The binder, a nanobody, covered a largely helical surface of a DUF1330 domain-containing protein from a Gammaproteobacteria bacterium. Charged side chains there alternated with small residues, and a neighboring strand supplied a tyrosine and an arginine. All structures and outcomes described here were computed, and none was measured.

Target sequence: MAAYVIVNDEVLDEGTFSDFRERIGATVEAHGGRYLVRGGSVEVVEGSWSADRVVVVEFDDVGGARAWLNSPEYTELKQIRERSANANVIVVEGV

Starting nanobody sequence: QVQLQESGGGLVQAGGSLRLSCAASGNIDIRSSSGWYRQAPGKEREFVAAIYSDGSTLYADSVKGRFTISRDNAKNTVYLQMNSLKPEDTAVYYCASGYRDYWGQGTQVTVSS

This is the structural model for those sequences.
């Protein structure tokens, strides 16, 4: 079953966040992930949605997603994101 | 107008080595991040290696210990040293600047058994 890592970012410091954005993509691919959404336009159709930026990454399974999220390279870059944005990160199993 | 130019590909026997070069020109900035990708026939382009502004590197598991990415900022050039080549490494190799922002035209690497 495919797995999806979904991120909502409220970007607070675009300069610092840009460094995170430039470096994180290759780590996804190194762990077998692929971007489906990477900061595309967001339209709120119903309800409230407070995130500025949405990311969706697909992995072949939950194990791959967890390996990436626990990797040293992700962990290092997460600190840059924590200094520059408020983020919510979830893992969702696909069909 | 080509802004990233790969060179150094060719035919090599398994176990051999090649060094790929990627020269950037114009306003392409290799200082932030640069990388190598490859595409084998019938497959999607896959990540090989990246080098970041602070000199740190990242490799796909399939090439760790065999490939080395490096950069010469004065020459605006990124390199991929490929050692212990395998037939599975056969692909067109692409240089990229930023995360998939700018691409070269590719250089063919063929590894015969």
């Amino acid at each position: 079953m495919a797995a999806y890592v979904i991120v909502n970012d409220e970007v607070l410091d675009e300069g610092t966040f840009s460094d995170f954005r430039e470096r994180i993509g290759a780590t996804v691919e190194a762990h077998g992930g692929r971007y489906l959404v990477r900061g595309g336009s967001v339209e709120v159709v119903e309800g409230s949605w407070s995130a500025d930026r949405v990311v969706v990454v697909e992995f072949d399974d939950v194990g791959g997603a967890r390996a990436w999220l626990n990797s040293p390279e992700y962990t290092e870059l997460k600190q840059i994101r924590e200094r520059s944005a408020n983020a919510n990160v979830i893992v969702v199993e696909g069909v | 107008q080509v802004q990233l130019q790969e060179s150094g590909g060719g035919l090599v026997q398994a176990g051999g080595s090649l060094r790929l070069s990627c020269a950037a020109s114009g306003n392409i900035d290799i200082r932030s991040s640069s990388g190598w990708y490859r595409q084998a026939p019938g497959k999607e382009r896959e990540f090989v290696a990246a080098i970041y502004s602070d000199g740190s590197t990242l490799y796909a598991d399939s090439v760790k210990g065999r490939f080395t990415i490096s950069r010469d900022n004065a020459k605006n050039t990124v390199y991929l040293q490929m050692n212990s080549l395998k037939p599975e490494d056969t692909a067109v190799y692409y240089c990229a600047s930023g995360y998939r922002d700018y691409w070269g035209q590719g250089t063919q690497v063929t590894v015969s058994s």

Residues were numbered sequentially along each chain, with no antibody numbering scheme. At the start, the binder's CDR2 loop met target Arg23 through Tyr52 and Asp54, while its Leu58 and framework Phe47 lay against the area around target Ala26 and Ala30. Binder Tyr99 and Arg100 in CDR3, together with framework Tyr37, converged on target Glu29. Every swap was made in the binder and compared with the working design, the best one so far, initially the starting sequence.

Trial 1 combined Ser33Tyr + Tyr52Arg + Arg100Gly. Ser33 in CDR1 had grazed target Glu22, Tyr52 had rested on target Arg23 and hydrogen-bonded to its backbone, and Arg100 had formed a salt bridge with target Glu29. The combination was predicted to be highly damaging, and no reliable pose emerged. Glycine could not keep the salt bridge, and an arginine beside target Arg23 may have added repulsion.

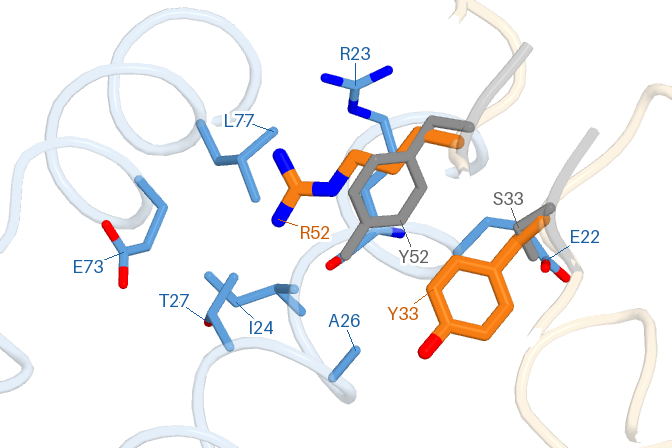
Tyr52Arg and Ser33Tyr overlaid on the earlier pose near target Glu22, Arg23 and Ala26, with old side chains gray, new ones orange and target residues blue. Throughout, dashed lines are the polar contacts of just the one model drawn; the text follows the consensus of the predictions, so the two can differ.

Trial 2 made Ser56Glu + Tyr99Leu. Ser56 in CDR2 had only brushed target Arg23, whereas Tyr99 had lain against target Gly25, Ala26, Glu29, Tyr35 and Arg38 and hydrogen-bonded to that glutamate. The pair was expected to reduce affinity sharply. The model could not place the binder with confidence, plausibly because leucine lacked both the broad ring and the hydroxyl of tyrosine.

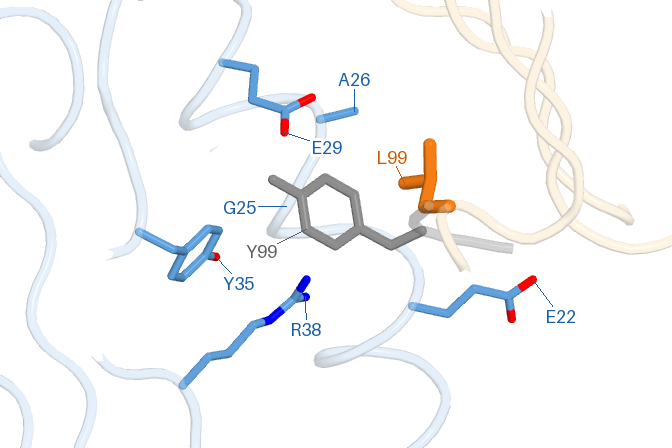
Tyr99Leu beside target Gly25, Ala26, Glu29, Tyr35 and Arg38.

In trial 3, Ser53Tyr + Arg100Lys replaced a CDR2 serine at the fringe of target Arg23 and the arginine paired with target Glu29. The variant scored far below the working design and had no dependable pose. Lysine kept the charge but not the flat guanidinium group that suits a carboxylate, although the bulky new tyrosine could equally have been responsible.

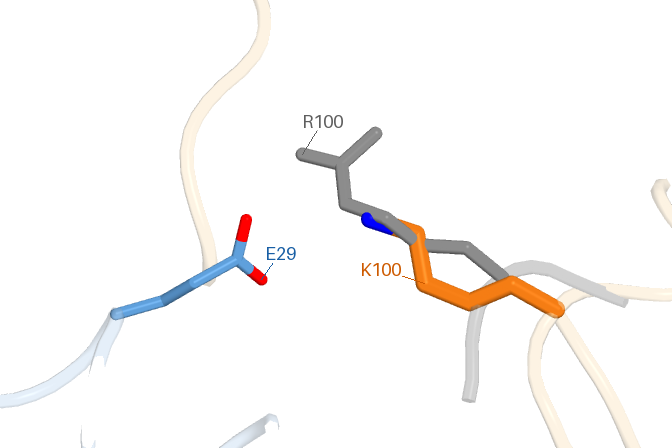
Arg100Lys overlaid on the earlier pose near target Glu29.

Trial 4 introduced Ser33Asn + Tyr52Ala + Ser56Asp. The serines had made marginal contact with target Glu22 and Arg23, respectively, and Tyr52 had leaned on that arginine. This set was computed to be strongly unfavorable. Its binding mode was unresolved, but alanine probably left bare the surface that the ring had covered.

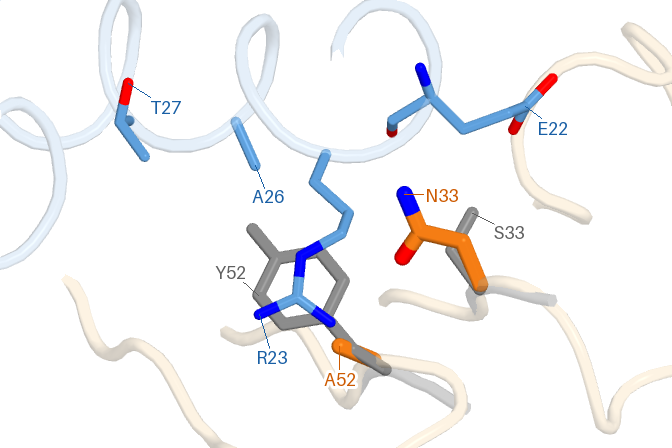
Tyr52Ala and Ser33Asn overlaid on the earlier pose near target Glu22, Arg23, Ala26 and Thr27.

Trial 5 paired Ser33Arg + Tyr99Gly, altering the light touch on target Glu22 and the ring that reached from the target's helix to its strand. The prediction was that they were very harmful. No credible complex formed, and any attraction between the new arginine and target Glu22 apparently could not offset the loss of the entire tyrosine side chain.

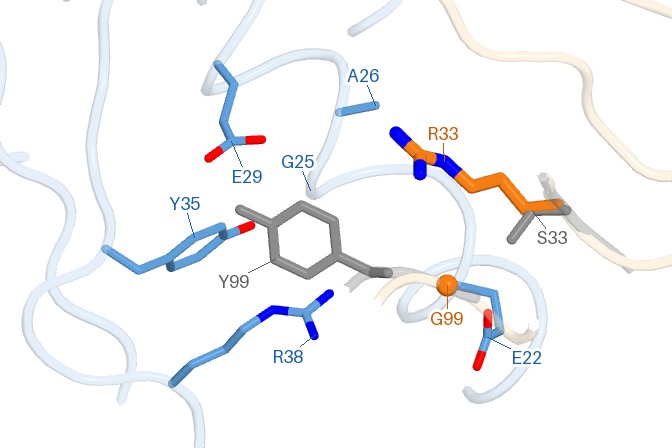
Tyr99Gly and Ser33Arg overlaid on the earlier pose near target Glu22, Gly25, Glu29 and Tyr35.

Trial 6 changed CDR3 with Gly98Asn + Asp101Lys. Gly98 had skimmed target Glu22, and Asp101 had held a like charge close to it. A large reduction in affinity was expected, and the pose became uncertain. The earlier contacts did not explain this, since lysine should have complemented the glutamate. The loop may have needed the small size or flexibility of glycine.

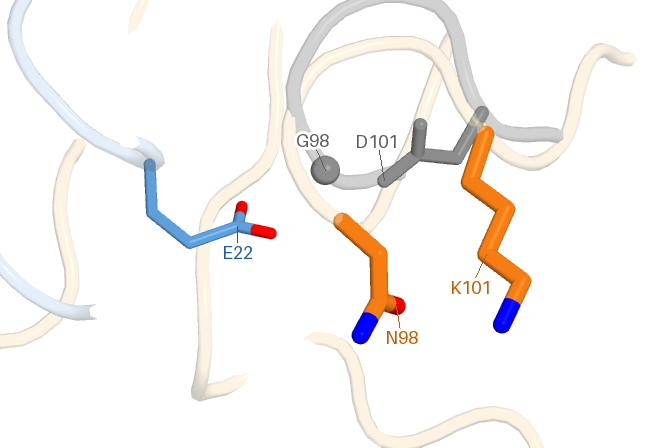
Gly98Asn and Asp101Lys overlaid on the earlier pose near target Glu22.

Trial 7 applied Ser33Gly + Tyr52Trp to the serine bordering target Glu22 and the tyrosine lying on target Arg23. Together they were predicted to be severely damaging, leaving no trustworthy pose. Tryptophan was still aromatic, but its larger ring system may not have fitted against the helix.

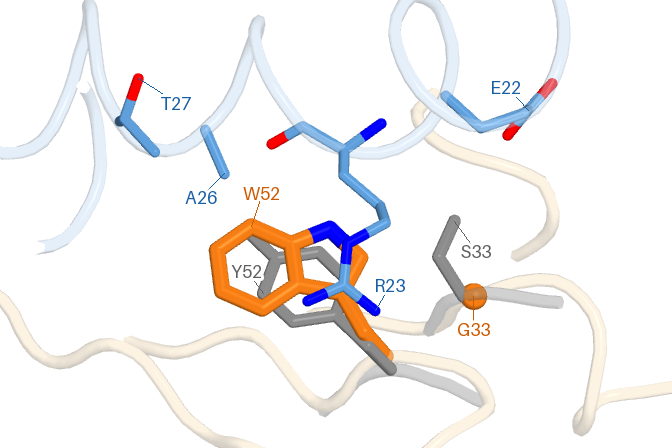
Tyr52Trp and Ser33Gly overlaid on the earlier pose near target Glu22, Arg23, Ala26 and Thr27.

Trial 8 tested Ser33Leu + Leu58Gly. Ser33 had scarcely reached target Glu22, while Leu58 had covered target Ala26, Thr27, Ala30 and Glu73. The result scored well below the working design and could not be positioned reliably. Small residues such as alanine leave a shallow nonpolar patch on a helix, and glycine presumably left this one unfilled.

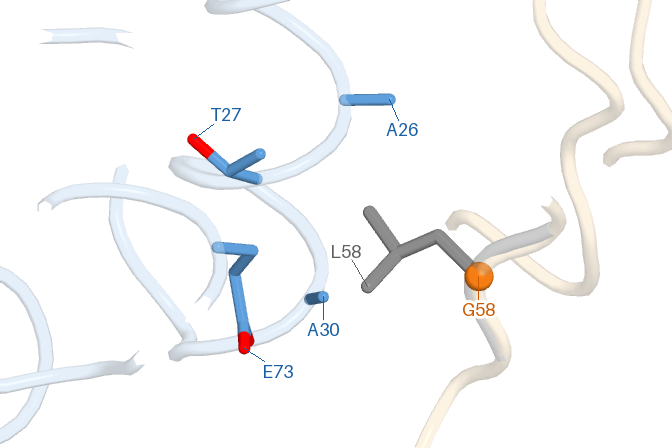
Leu58Gly overlaid on the earlier pose near target Ala26, Thr27, Ala30 and Glu73.

Trial 9 made Arg31His + Asp101Glu. Arg31 in CDR1 had lacked any persistent target contact, and Asp101 had sat close to the similarly charged target Glu22. The pair was expected to enhance affinity, and the variant became the working design. Neither new residue touched the target consistently, but binder Ser32 gained a hydrogen bond to target Glu22 and binder Ser33 settled against it. Binder Tyr37 lost its hydrogen bond to target Glu29. Eased repulsion and a better seated CDR1 may have contributed, though neither swap could be credited alone.

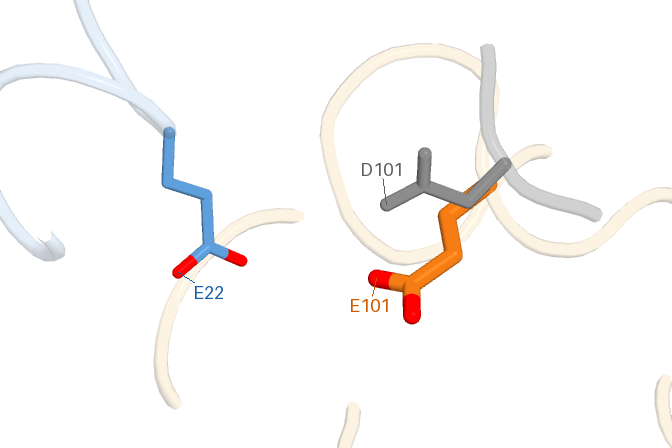
Asp101Glu and target Glu22.

Trial 10 combined Leu58Ser + Tyr99Arg, replacing the leucine over target Ala26 and Ala30 and the tyrosine bonded to target Glu29. The change was computed to be highly unfavorable, with no convincing pose. Serine offered little nonpolar surface, and arginine, although able to pair with a glutamate, may have been repelled by target Arg38.

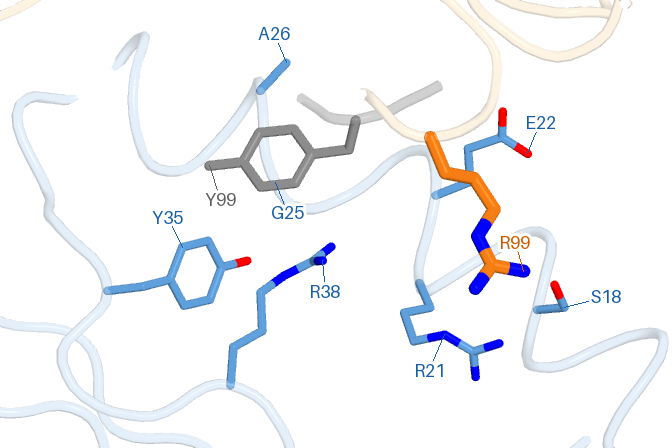
Tyr99Arg overlaid on the earlier pose near target Glu22, Gly25, Tyr35 and Arg38.

Trial 11 introduced Tyr52His + Tyr59Arg + Tyr99Asn. Tyr52 had engaged target Arg23, Tyr59 in CDR2 had just reached target Ala30, and Tyr99 had spread over target Gly25 and its neighbors. These swaps were predicted to be very harmful. The binder's placement was uncertain, and the smaller, more polar histidine and asparagine probably could not reproduce the packing of the tyrosines.

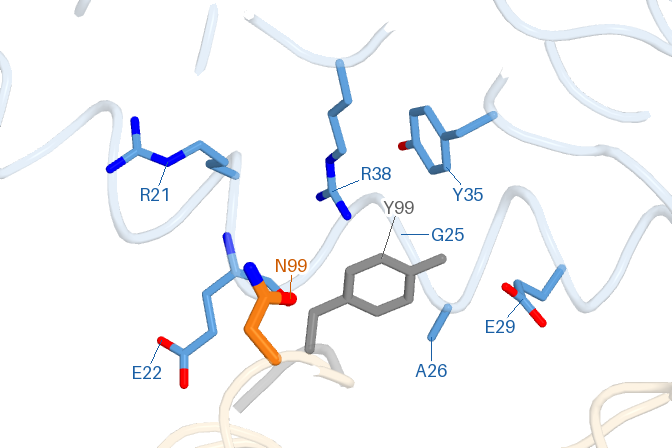
Tyr99Asn beside target Gly25, Ala26, Glu29, Tyr35 and Arg38.

In trial 12, Ser32Thr + Tyr52Gln + Tyr99Val altered the residues hydrogen-bonded to target Glu22, the Arg23 backbone and Glu29, respectively. The variant scored far below the working design and lacked a well-defined pose. Threonine retained a hydroxyl, so removal of both aromatic rings seemed the likelier cause.

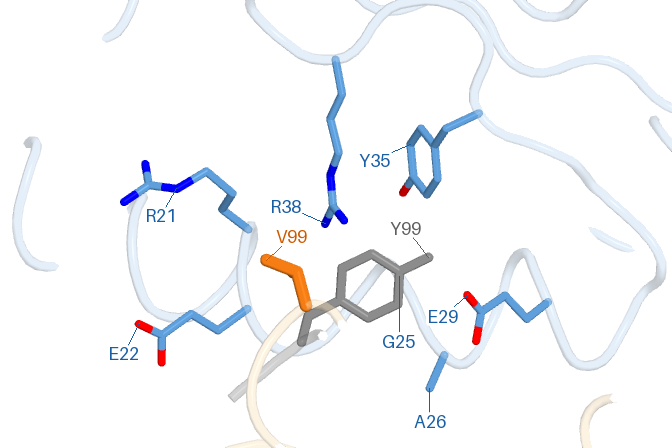
Tyr99Val beside target Gly25, Ala26, Glu29, Tyr35 and Arg38.

Trial 13 changed the same positions, again facing target Glu22, Arg23 and Glu29, with Ser32Met + Tyr52Trp + Tyr99Val. Affinity was expected to fall steeply, and no reliable complex was obtained. Methionine lacked the serine hydroxyl, valine was probably too short to span the tyrosine's site, and tryptophan may again have been too large.

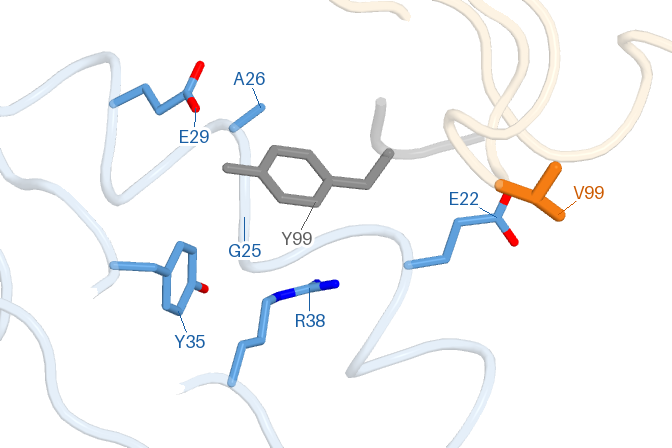
Tyr99Val overlaid on the earlier pose near target Gly25, Glu29, Tyr35 and Arg38.

Trial 14 made Tyr52Gln + Tyr99Leu, exchanging the rings that lay on target Arg23 and over target Gly25. The pair was predicted to be strongly damaging, and the pose was indeterminate. Glutamine could still form hydrogen bonds and leucine could still pack, which suggested that a flat ring mattered at one or both sites.

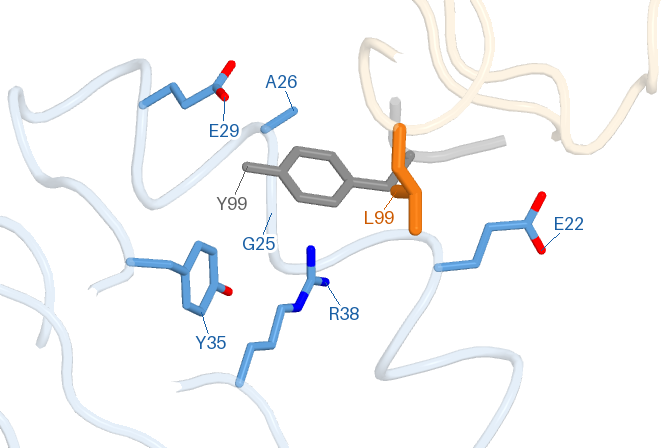
Tyr99Leu beside target Glu22, Gly25, Glu29, Tyr35 and Arg38.

Trial 15 paired Ser53Asn + Tyr99Phe. Ser53 had no lasting target contact in the working design, while Tyr99 had both packed against and hydrogen-bonded to target Glu29. The computed effect was very unfavorable, with no dependable pose. Because phenylalanine kept the ring, the result pointed to the missing hydroxyl, although an effect of asparagine on CDR2 could not be excluded.

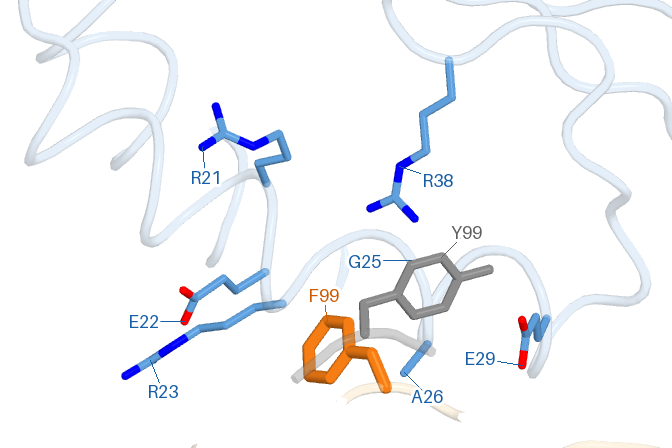
Tyr99Phe beside target Gly25, Ala26, Glu29 and Arg38.

Trial 16 tested Ser32His + Arg100Lys, replacing the hydrogen-bond partner of target Glu22 and the salt-bridge partner of target Glu29. They were predicted to be severely harmful, and the binder could not be placed reliably. Histidine may have crowded the helix, and this second result with lysine hinted that positive charge alone was insufficient at binder position 100.

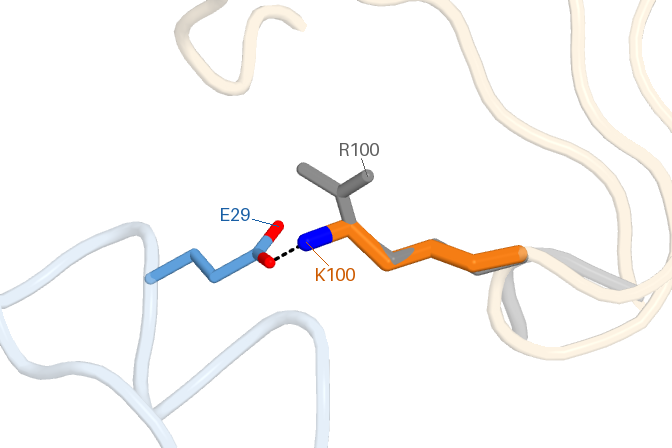
Arg100Lys beside target Glu29.

Trial 17 combined Asp29Glu + Tyr52Phe + Ser56Thr. Binder Asp29 in CDR1 had made no consistent contact. Tyr52 had rested on target Arg23 and bonded to its backbone, and Ser56 had by then also formed a hydrogen bond with that arginine. The set was predicted to be advantageous and was carried forward. Both hydrogen bonds disappeared, but Phe52 packed against target Arg23, Ala26, Thr27 and Leu77, while the new glutamate and threonine made no stable contact. Binder Ser32 came to rest on target Arg23, and binder Glu101 lay near the like charge of target Glu22. Dropping the hydroxyl may have let the ring settle into a wider nonpolar patch, although that swap was not isolated.

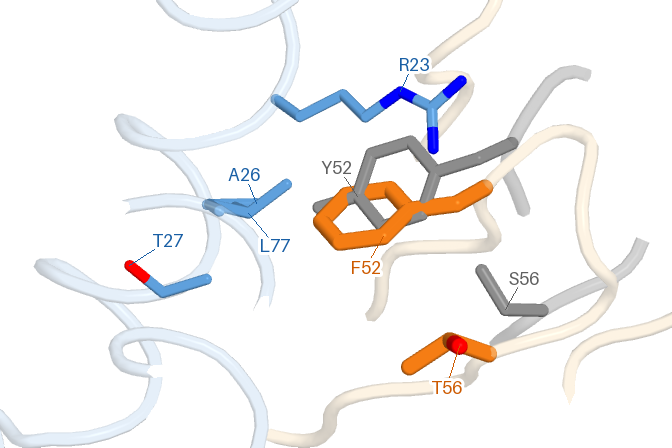
Tyr52Phe and Ser56Thr near target Arg23, Ala26, Thr27 and Leu77.

Trial 18 changed CDR1 with Ile30Phe + Ser33Glu. Ile30 had not engaged the target consistently, and Ser33 had only grazed target Glu22, Arg23 and Ala26. The variant scored above the working design and replaced it. Glu33 packed against target Arg23, Phe30 made no persistent contact, and binder Phe47 and Phe52 no longer packed against target Ala26. Glutamate plausibly suited the arginine's long, positive side chain, though no salt bridge was modelled and phenylalanine may have acted through loop shape.

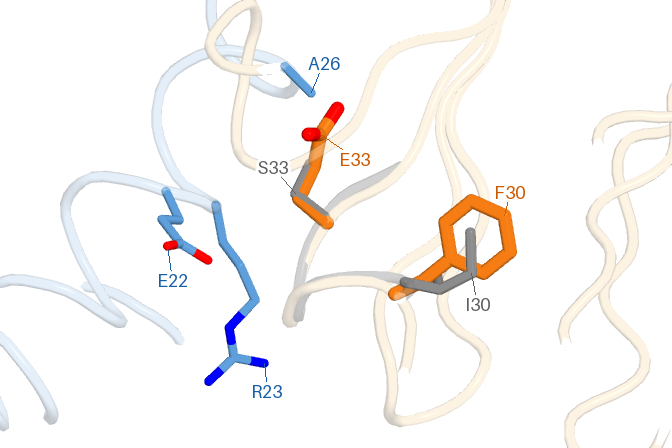
Ser33Glu and Ile30Phe near target Glu22, Arg23 and Ala26.

Trial 19 introduced Ser32Arg + Gly98Leu + Arg100Val. Ser32 had hydrogen-bonded to target Asp19 and Glu22, reached the latter through its own backbone as well, and packed against target Arg23. Gly98 had brushed target Glu22, and Arg100 had paired with target Glu29. The combination was expected to reduce affinity greatly, and no credible pose remained. Valine could not form the salt bridge, and the larger residues at the other positions may have crowded the helix.

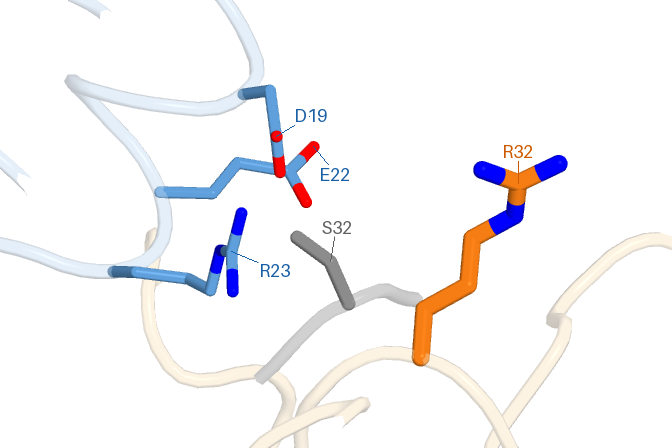
Ser32Arg overlaid on the earlier pose near target Asp19, Glu22 and Arg23.

The best design overall came from trial 18 and carried Asp29Glu + Ile30Phe + Arg31His + Ser33Glu + Tyr52Phe + Ser56Thr + Asp101Glu. It scored far above the start and had a confidently predicted interface, in which binder His31 now packed against and hydrogen-bonded to target Glu22.

Final nanobody sequence: QVQLQESGGGLVQAGGSLRLSCAASGNIEFHSESGWYRQAPGKEREFVAAIFSDGTTLYADSVKGRFTISRDNAKNTVYLQMNSLKPEDTAVYYCASGYREYWGQGTQVTVSS

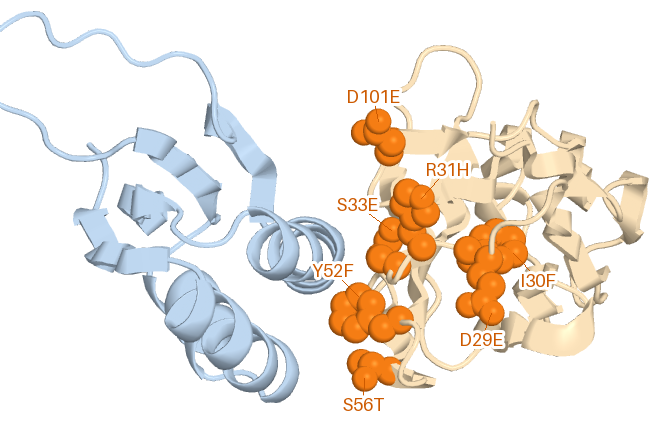
The whole final complex, with the target pale blue, the binder pale orange and side chains that differ from the start as orange spheres.

The predictions favored a binder that covered the helix's small residues with rings and nonpolar groups and supplied partners for its charges. In CDR3, this meant tyrosine at position 99, reaching from target Gly25 to Tyr35 and Arg38, and arginine at 100, both engaging target Glu29. The nonpolar patch was served by binder Phe47, Leu58 and a medium-sized ring at 52, where the best design had phenylalanine. Target Arg23 was met by a salt bridge from binder Asp54 and packing from binder Glu33, while the acidic target Asp19 and Glu22 were matched by the small, polar binder Ser32, helped at Glu22 by binder His31.

The predictions disfavored variants that replaced binder Tyr99, Arg100 or Ser32, even conservatively, shrank Leu58, enlarged Gly98, or put tryptophan or a smaller or charged residue at position 52. Because every trial combined swaps, these preferences remained inferences from recurring patterns.